User: Here are the sequences of a bacterial pleckstrin homology domain-containing protein from Brevibacillus and an antibody Fv.

Target: MDVSRTIQFGPSECTLALSGWRAVIAFENRITMPYRFIKHVQVDSFTPEPGTLRMPGTEIPFSSTYAGRFLYGNDWYFLSFERTNHLLLLDLEGHAKYRKIVVQVENPTEIAVTLQQHLLAQHE

Starting Fv: VH: EVQLQQSGTVLARPGASVKMSCEASGYTSTISLTHWLKKRPGQGLEWIGTINPKTGITSYNQRFKGKAKLTAVTSTSTAYMELSSLTNEDSAVYYCTRFEIDPETEYQTTYWGQGTTLTVSS VL: DIQMTQTTSSLSASLGDRVTISCRASQDIGKELTWYQQKPDGTVKLLIYYSSKLQSGVPSRFSGSGSGTDYSLTISNLEQEDVANYFCQQFFGLPLTFGGGTKLEIK

Modelled complex:
């Protein structure tokens, strides 16, 4: 079971935790996201058009591997994946670092459902 | 196989700056990072920082922010570390290492340079 | 920062012996533990990555084990060329941190 990318759920925030070579090549171990900043959660594909992502993140030519923070248009994205489908996509507003998180995790549909439940609980 | 050749011994005075190099040769894999390490006698290795040599993006140990500056030149496959405002505490052997990972197979390796000795004395 | 501890700083052993070198992390590092060998001439070689995976070209008398916080490097059938400093490194995350090393000598 691969645990190098996990979502840890707290009462008011969740944390994307990275470990091992995936954390090192992304230069990031943890991203904490208060639920109030998470505007949209989905499981979908993400295939950047060539030339639309700008440094400084790591991209491998002719592969689906992306790691680190990227400037996409005028917005900072955090990408961490080795395939382009079945990805967890989080749209953020108000977060200090990122507008969007695109990450490959185990069981992304179950994580998305759990996230939605936390988001609904915050909207009272 | 990657081989790392580091620049030679440096003698410097307090307050000066020094720039040392780490040249990679041989075949490189799809993802590679260059780490810089400090080794003083009687002490363990310290991680100074890391640079992605293709993008120039760096991450520093907080203890070395303002002390070390990492750069890289892709055309010569050479990474550089500049140390500024030298003191006797900067006297050490400095290593570069090259981490390589194939994300498809998850095969990993790390290559080491031979080290660069820096001596700071008045 | 994750502290890496090798409590044994030196070992003496005889040719043909089995020796075990220990490394402990201050937190669970998920088997993200690397072992290096530094020979007397200063050269450093990666022996083991991910706690137990033997690097290509490393003799099979070297093995690694462990999980969580406790890790070991075992050298069986000790040979003269095994005289070296052995140190661990966690690769769980940044900052990268290293054990203090264990110097192995043949008596």
């Amino acid at each position: 079971m691969d645990v190098s990318r996990t979502i840890q759920f707290g009462p008011s925030e969740c944390t994307l935790a990275l470990s091992g070579w995936r954390a090192v090549i992304a230069f990031e171990n943890r991203i904490t996201m208060p639920y109030r900043f998470i505007k949209h959660v989905q499981v979908d594909s993400f295939t950047p058009e060539p030339g639309t992502l700008r440094m400084p993140g790591t991209e491998i030519p002719f592969s689906s591997t992306y790691a680190g923070r990227f400037l996409y248009g005028n917005d900072w994205y955090f990408l961490s994946f080795e395939r382009t489908n079945h990805l967890l996509l989080l749209d953020l507003e108000g977060h200090a670092k990122y507008r969007k998180i695109v990450v490959q995790v185990e069981n992304p549909t179950e994580i998305a459902v759990t996230l939605q439940q936390h988001l609904l609980a915050q909207h009272e | 196989e990657v081989q790392l050749q580091q620049s030679g011994t440096v003698l410097a005075r307090p307050g000066a700056s020094v720039k040392m190099s780490c040249e990679a040769s041989g075949y490189t894999s799809t993802i590679s990072l260059t780490h810089w390490l400090k080794k003083r006698p009687g002490q363990g290795l310290e991680w100074i920082g890391t640079i992605n040599p293709k993008t120039g993006i760096t991450s520093y140990n907080q203890r070395f922010k303002g002390k070390a500056k990492l750069t890289a030149v892709t055309s010569t496959s050479t990474a550089y570390m500049e140390l500024s405002s030298l003191t006797n505490e900067d006297s050490a052997v400095y290593y570069c290492t090259r981490f390589e990972i194939d994300p498809e197979t998850e095969y990993q390796t790390t290559y080491w340079g031979q080290g660069t000795t820096l001596t700071v004395s008045s | 920062d994750i502290q890496m501890t090798q409590t044994t700083s030196s070992l003496s052993a005889s040719l043909g012996d089995r020796v075990t070198i220990s490394c402990r992390a201050s937190q669970d590092i998920g088997k993200e533990l690397t072992w290096y060998q530094q020979k007397p001439d200063g050269t450093v070689k990666l022996l083991i990555y991910y706690s137990s995976k033997l690097q290509s070209g490393v003799p099979s008398r070297f093995s690694g084990s462990g999980s969580g916080t406790d890790y070991s490097l075992t050298i069986s059938n000790l040979e003269q060329e095994d005289v070296a400093n052995y140190f661990c490194q966690q690769f769980f995350g940044l900052p990268l941190t290293f054990g203090g090393g264990t110097k192995l000598e043949i008596k």

Where does the antibody sit?

Reply: It covers a short target helix, W21 to I25, and nearby loops bearing S19, G20, F27, N29, P56, T58, I60 and T65. HC and LC mark the antibody's heavy and light chains, each numbered sequentially. All structures and binding outcomes here are computed, not measured.

User: What does HC I31→F do?

Reply: HC I31, in CDR-H1, rests against target I25 and I60. The mutant outperforms the start in silico and becomes the working design. Phenylalanine keeps both contacts and adds target T58, probably because its ring covers more of this largely nonpolar patch.

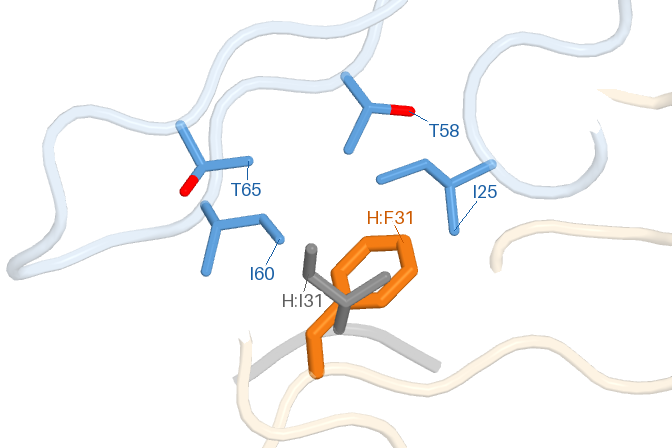
HC I31→F beside target I25, T58, I60 and T65, with the old side chain gray, the new one orange and target residues blue. Each close-up shows one of several predicted models, with close polar atoms joined by dashes; the description keeps to bonds found in a majority of the models.

User: And LC E32→W?

Reply: LC E32, in CDR-L1, touches only target G20. Predicted affinity increases, so this substitution is kept too. Tryptophan lies across target S19, G20 and W21 and hydrogen-bonds to S19. A broad ring with a hydrogen-bond donor seems to suit this uncharged surface.

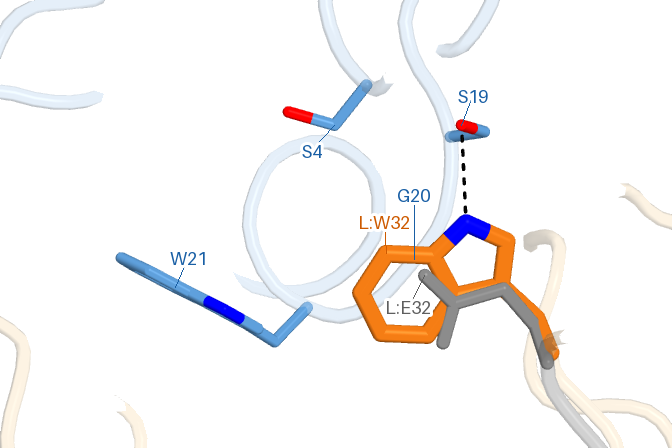
LC E32→W with target S4, S19, G20 and W21.

User: What about HC I57→K/F99→L/I101→F with LC L94→Q?

Reply: HC I57 contacts target F27, M55 and P56, while HC F99 and I101 meet target W21. LC L94 touches target V24 and F27, and its backbone bonds to N29. The mutant comes out far behind in the prediction and is dropped. HC F101 reaches more residues, but HC L99 loses target W21, HC K57 loses M55, and LC Q94 keeps only its backbone bond. Lost hydrophobic packing is a plausible cause, though no one substitution can be blamed.

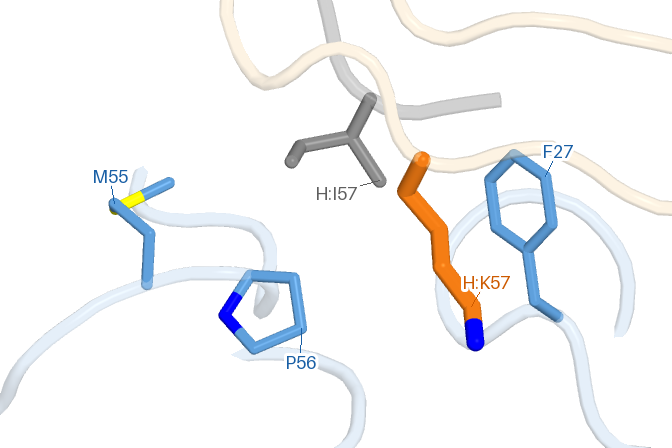
HC I57→K with target F27, M55 and P56.

User: How does LC G93→Y fare?

Reply: This CDR-L3 glycine only grazes target V24 and N29. The calculation disfavors the mutant, so glycine stays. The tyrosine settles against target N29 alone, the antibody shifts, and a backbone bond from LC F92 to N29 disappears. The ring may not fit this arrangement of the loop.

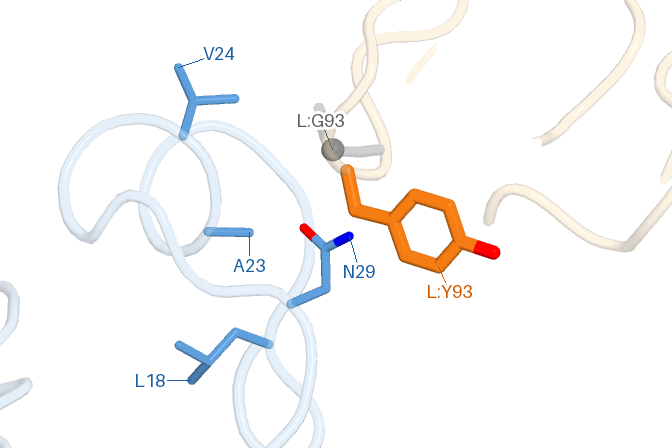
LC G93→Y with target L18, A23, V24 and N29.

User: And next door, LC L94→D?

Reply: The leucine lies against target V24 and F27. By the model, the mutant is far less likely to bind, and it is discarded. No reliable placement emerges, so there are no new contacts to read. Burying a charge against two hydrophobic residues would probably be costly.

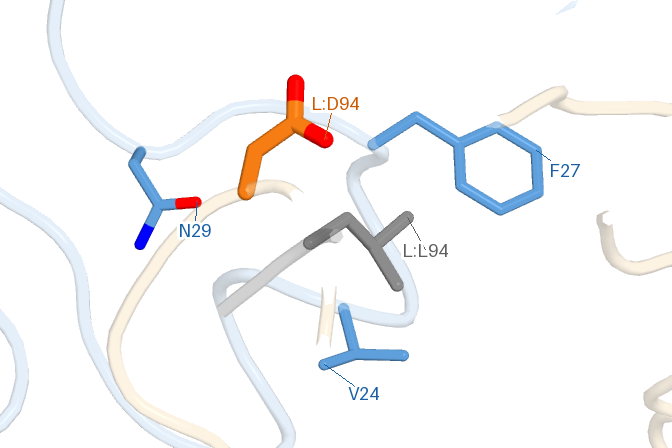
LC L94→D, overlaid on the earlier design's pose, with target V24, F27 and N29.

User: What happens with HC E106→L?

Reply: This CDR-H3 glutamate forms a salt bridge with target R22 and both touches and hydrogen-bonds to W21. The mutant underperforms in silico and is set aside. Leucine still touches target W21 but makes neither polar interaction, and HC P103 loses target W21 and T65. An acidic side chain may be a better neighbor for the arginine.

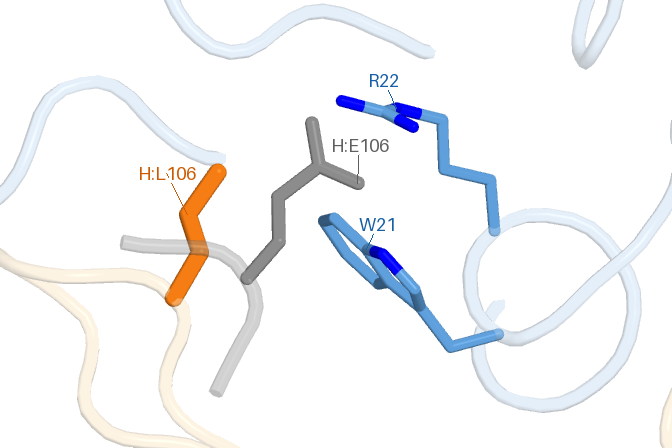
HC E106→L with target W21 and R22.

User: And LC F91→Q?

Reply: LC F91, in CDR-L3, sits against target G20, W21 and V24. Predicted affinity is about unchanged, and the working design keeps phenylalanine. Glutamine loses target V24 but retains G20 and W21 and gains a backbone-to-backbone bond with G20, which may compensate.

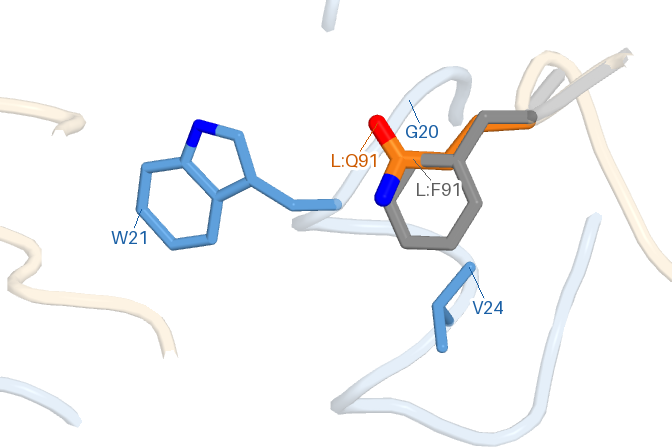
LC F91→Q with target G20, W21 and V24.

User: What about HC I57→E/T58→L with LC Q55→E/G93→Y?

Reply: HC I57 contacts target F27, M55 and P56, and HC T58 just brushes F27. LC Q55 has no lasting contact, and LC G93 skims target V24 and N29. The mutant comes out ahead in the prediction, and all four substitutions enter the working design.

LC Y93 now lies along target A23, V24, F27, E28 and N29 and hydrogen-bonds to the backbone of F27 and E28. HC E57 keeps target F27 and P56, while HC L58 and LC E55 make little or no contact. The tyrosine was disfavored alone, so its fit apparently depends on the other changes, though the contacts do not show how.

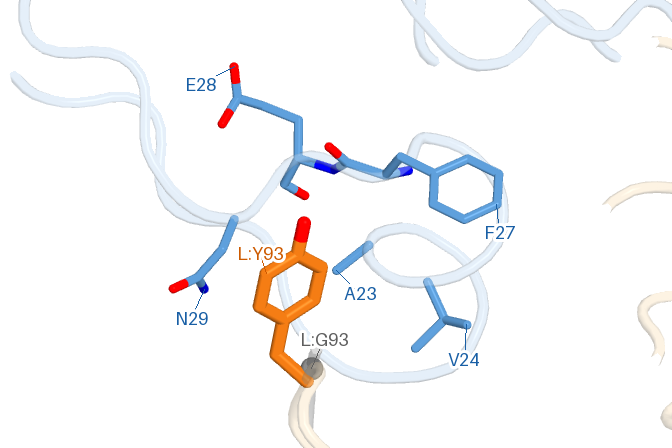
LC G93→Y with target A23, V24, F27, E28 and N29.

User: What does LC Y93→R do from there?

Reply: It replaces the ring that spans target A23, V24 and F27 to N29. Predicted affinity decreases, so tyrosine stays. Arginine touches only target N29 and sits near the like charge of target R30. Lost packing and backbone bonds probably explain this, perhaps with some repulsion.

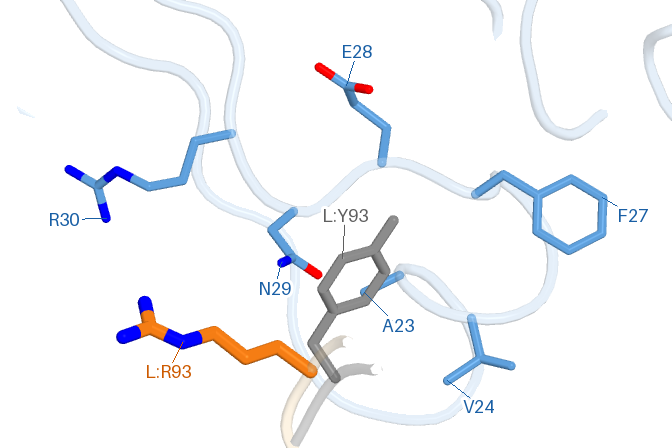
LC Y93→R with target A23, V24, F27, E28, N29 and R30.

User: And HC H35→N/E106→W with LC F91→Y/F92→N?

Reply: HC H35 grazes target V24, and HC E106 pairs with R22 and touches W21. LC F91 covers target G20, W21 and V24, while LC F92 touches S19 and bonds to G20 through the backbone. The calculation strongly disfavors the mutant, and it is dropped. LC N92 adds hydrogen bonds and HC W106 reaches target T65 and E82, but the salt bridge is gone, LC Y91 keeps only G20, and LC Y93 loses A23 and V24. The gains apparently cannot replace that hold on the helix.

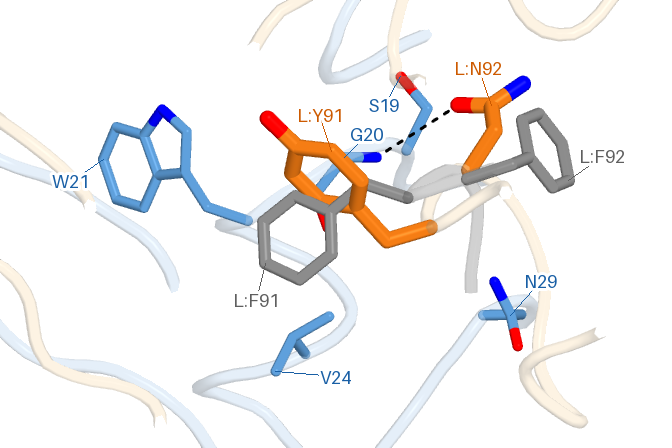
LC F91→Y/F92→N with target S19, G20, W21, V24 and N29.

User: How about LC Y93→T?

Reply: Here too the starting point is the tyrosine, bonded to the backbone of target F27 and E28. The mutant comes out behind in the prediction and is not kept. Threonine makes only a hydrogen bond to target N29. Since an uncharged replacement also falls short, the tyrosine's reach and packing seem to matter in this background.

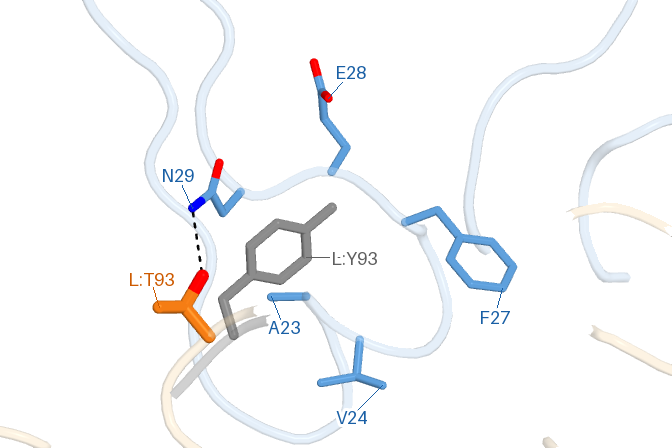
LC Y93→T with target A23, V24, F27, E28 and N29.

User: And HC E106→D?

Reply: The glutamate touches target W21 and pairs with R22. The mutant performs about the same in silico, so glutamate remains. The shorter aspartate makes no persistent contact, so the salt bridge itself looks dispensable. Given the leucine result, negative charge or simply polarity may be what counts.

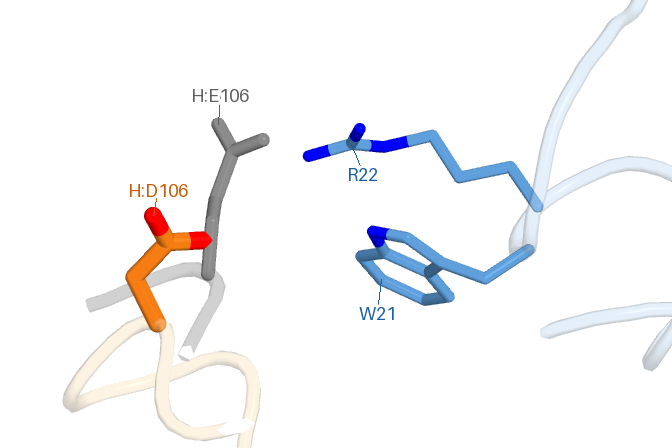
HC E106→D with target W21 and R22.

User: What about HC F31→W/T50→Y/I101→L with LC F91→V?

Reply: HC F31 contacts target I25, T58 and I60, HC T50 meets F27, and HC I101 meets W21. LC F91 covers target G20, W21 and V24. Predicted affinity decreases sharply, and the mutant is discarded. The antibody moves toward the target's C-terminus, with HC W31 on Q117 and H118 and HC Y50 on A121. Resizing four contact residues together may spoil the fit at the original site.

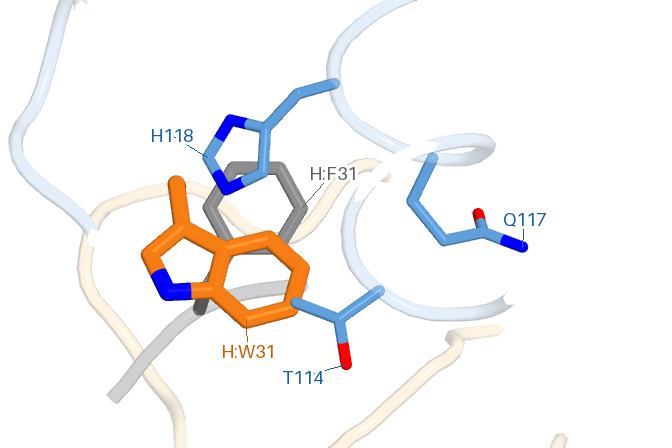
HC F31→W with target T114, Q117 and H118, the old binder overlaid on the new pose.

User: And LC F91→L?

Reply: The phenylalanine spans target G20, W21 and V24. The model makes this mutant less likely to bind, so it is not adopted. Leucine holds only target V24, LC W32 loses its bond to S19, and LC Y93 loses A23 and V24. Glutamine kept target G20 and W21 and held level in an earlier background, so reaching those two may matter more than hydrophobicity.

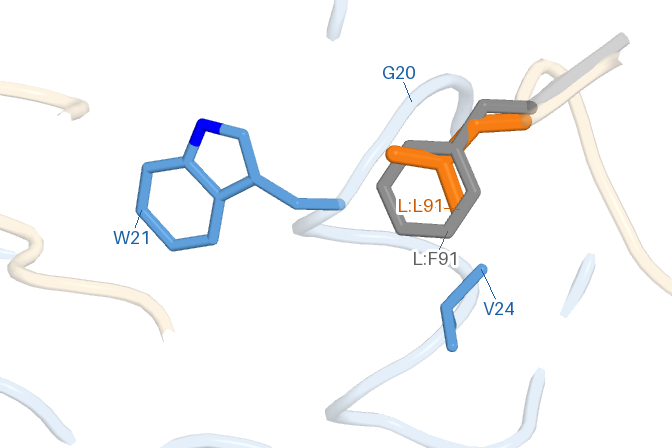
LC F91→L with target G20, W21 and V24.

User: How does HC L33→S/I101→P with LC F92→V/Y93→R fare?

Reply: HC L33 rests on target V24, I25 and F27, and HC I101 on W21. LC F92 meets target S19 and G20, and LC Y93 spans A23, V24 and F27 to N29. The mutant underperforms by a wide margin in silico and is dropped. LC V92 preserves its contacts, but HC S33 and P101 only skim the target, and LC R93 keeps just N29. Thinner packing on the helix probably adds to the cost seen with arginine alone.

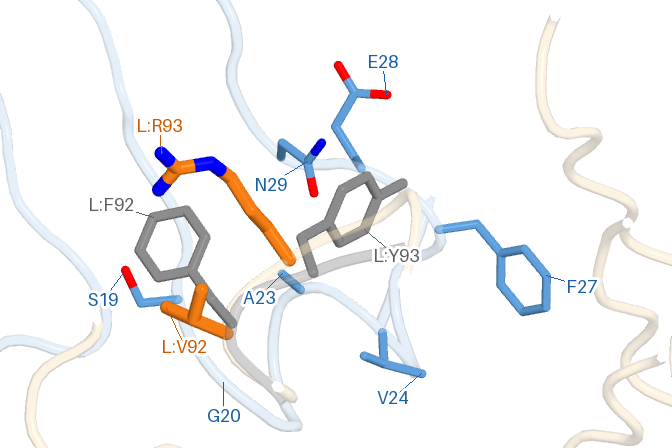
LC F92→V/Y93→R with target S19, G20, A23, V24, F27, E28 and N29.

User: And HC T55→V/I101→V with LC F92→P/Y93→N?

Reply: HC T55 lightly touches target M55 to T58, and HC I101 contacts W21. LC F92 and Y93 hold the target loops on either side of the helix. The mutant is strongly disfavored by the calculation and is not kept. The antibody shifts, HC V55 meets target M55 and I60, and HC V101 retains W21, but LC P92 and N93 merely graze N29. Losing both CDR-L3 rings and their hydrogen bonds is a likely contributor.

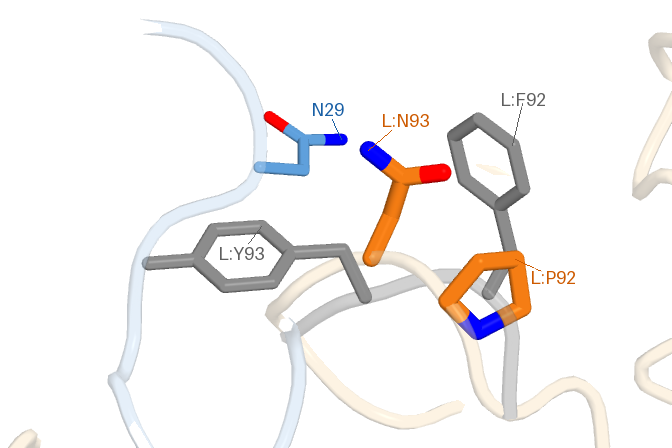
LC F92→P/Y93→N with target N29, the old binder overlaid on the new pose.

User: Which design is best overall?

Reply: The one carrying HC I31→F/I57→E/T58→L and LC E32→W/Q55→E/G93→Y. It comes out far ahead of the start in the prediction, with a confidently modelled interface.

Final Fv: VH: EVQLQQSGTVLARPGASVKMSCEASGYTSTFSLTHWLKKRPGQGLEWIGTINPKTGELSYNQRFKGKAKLTAVTSTSTAYMELSSLTNEDSAVYYCTRFEIDPETEYQTTYWGQGTTLTVSS VL: DIQMTQTTSSLSASLGDRVTISCRASQDIGKWLTWYQQKPDGTVKLLIYYSSKLESGVPSRFSGSGSGTDYSLTISNLEQEDVANYFCQQFFYLPLTFGGGTKLEIK

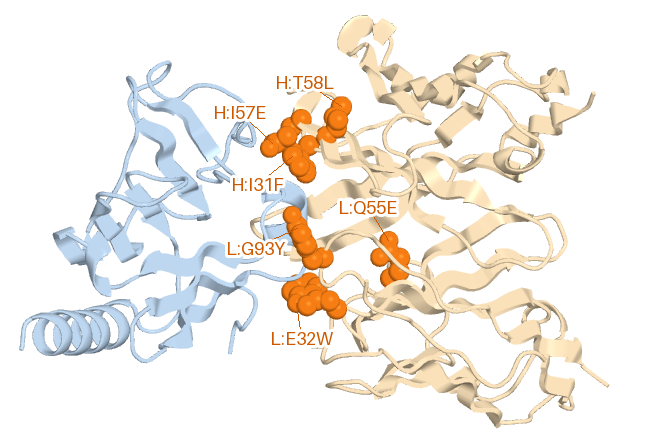
The final complex, with the target pale blue, the binder pale orange and side chains that differ from the start as orange spheres.

User: What does this target want from a binder?

Reply: The predictions favor broad packing around its short helix. Aromatic rings suit HC 31, against target I25, T58 and I60, and LC 32, against target S19 to W21. Tyrosine suits LC 93, bonding to the backbone of target F27 and E28, but only with its accompanying substitutions. LC 91 does best with a side chain that reaches target G20 and W21, and HC 106 with an acidic one near target R22.

They also favor keeping HC L33, F99 and I101 and LC F92 against the helix and its flanking loops, though these were changed only in groups. They disfavor aspartate at LC 94 beside target F27, leucine at LC 91 or HC 106, and replacing a well-seated LC Y93 with arginine or threonine.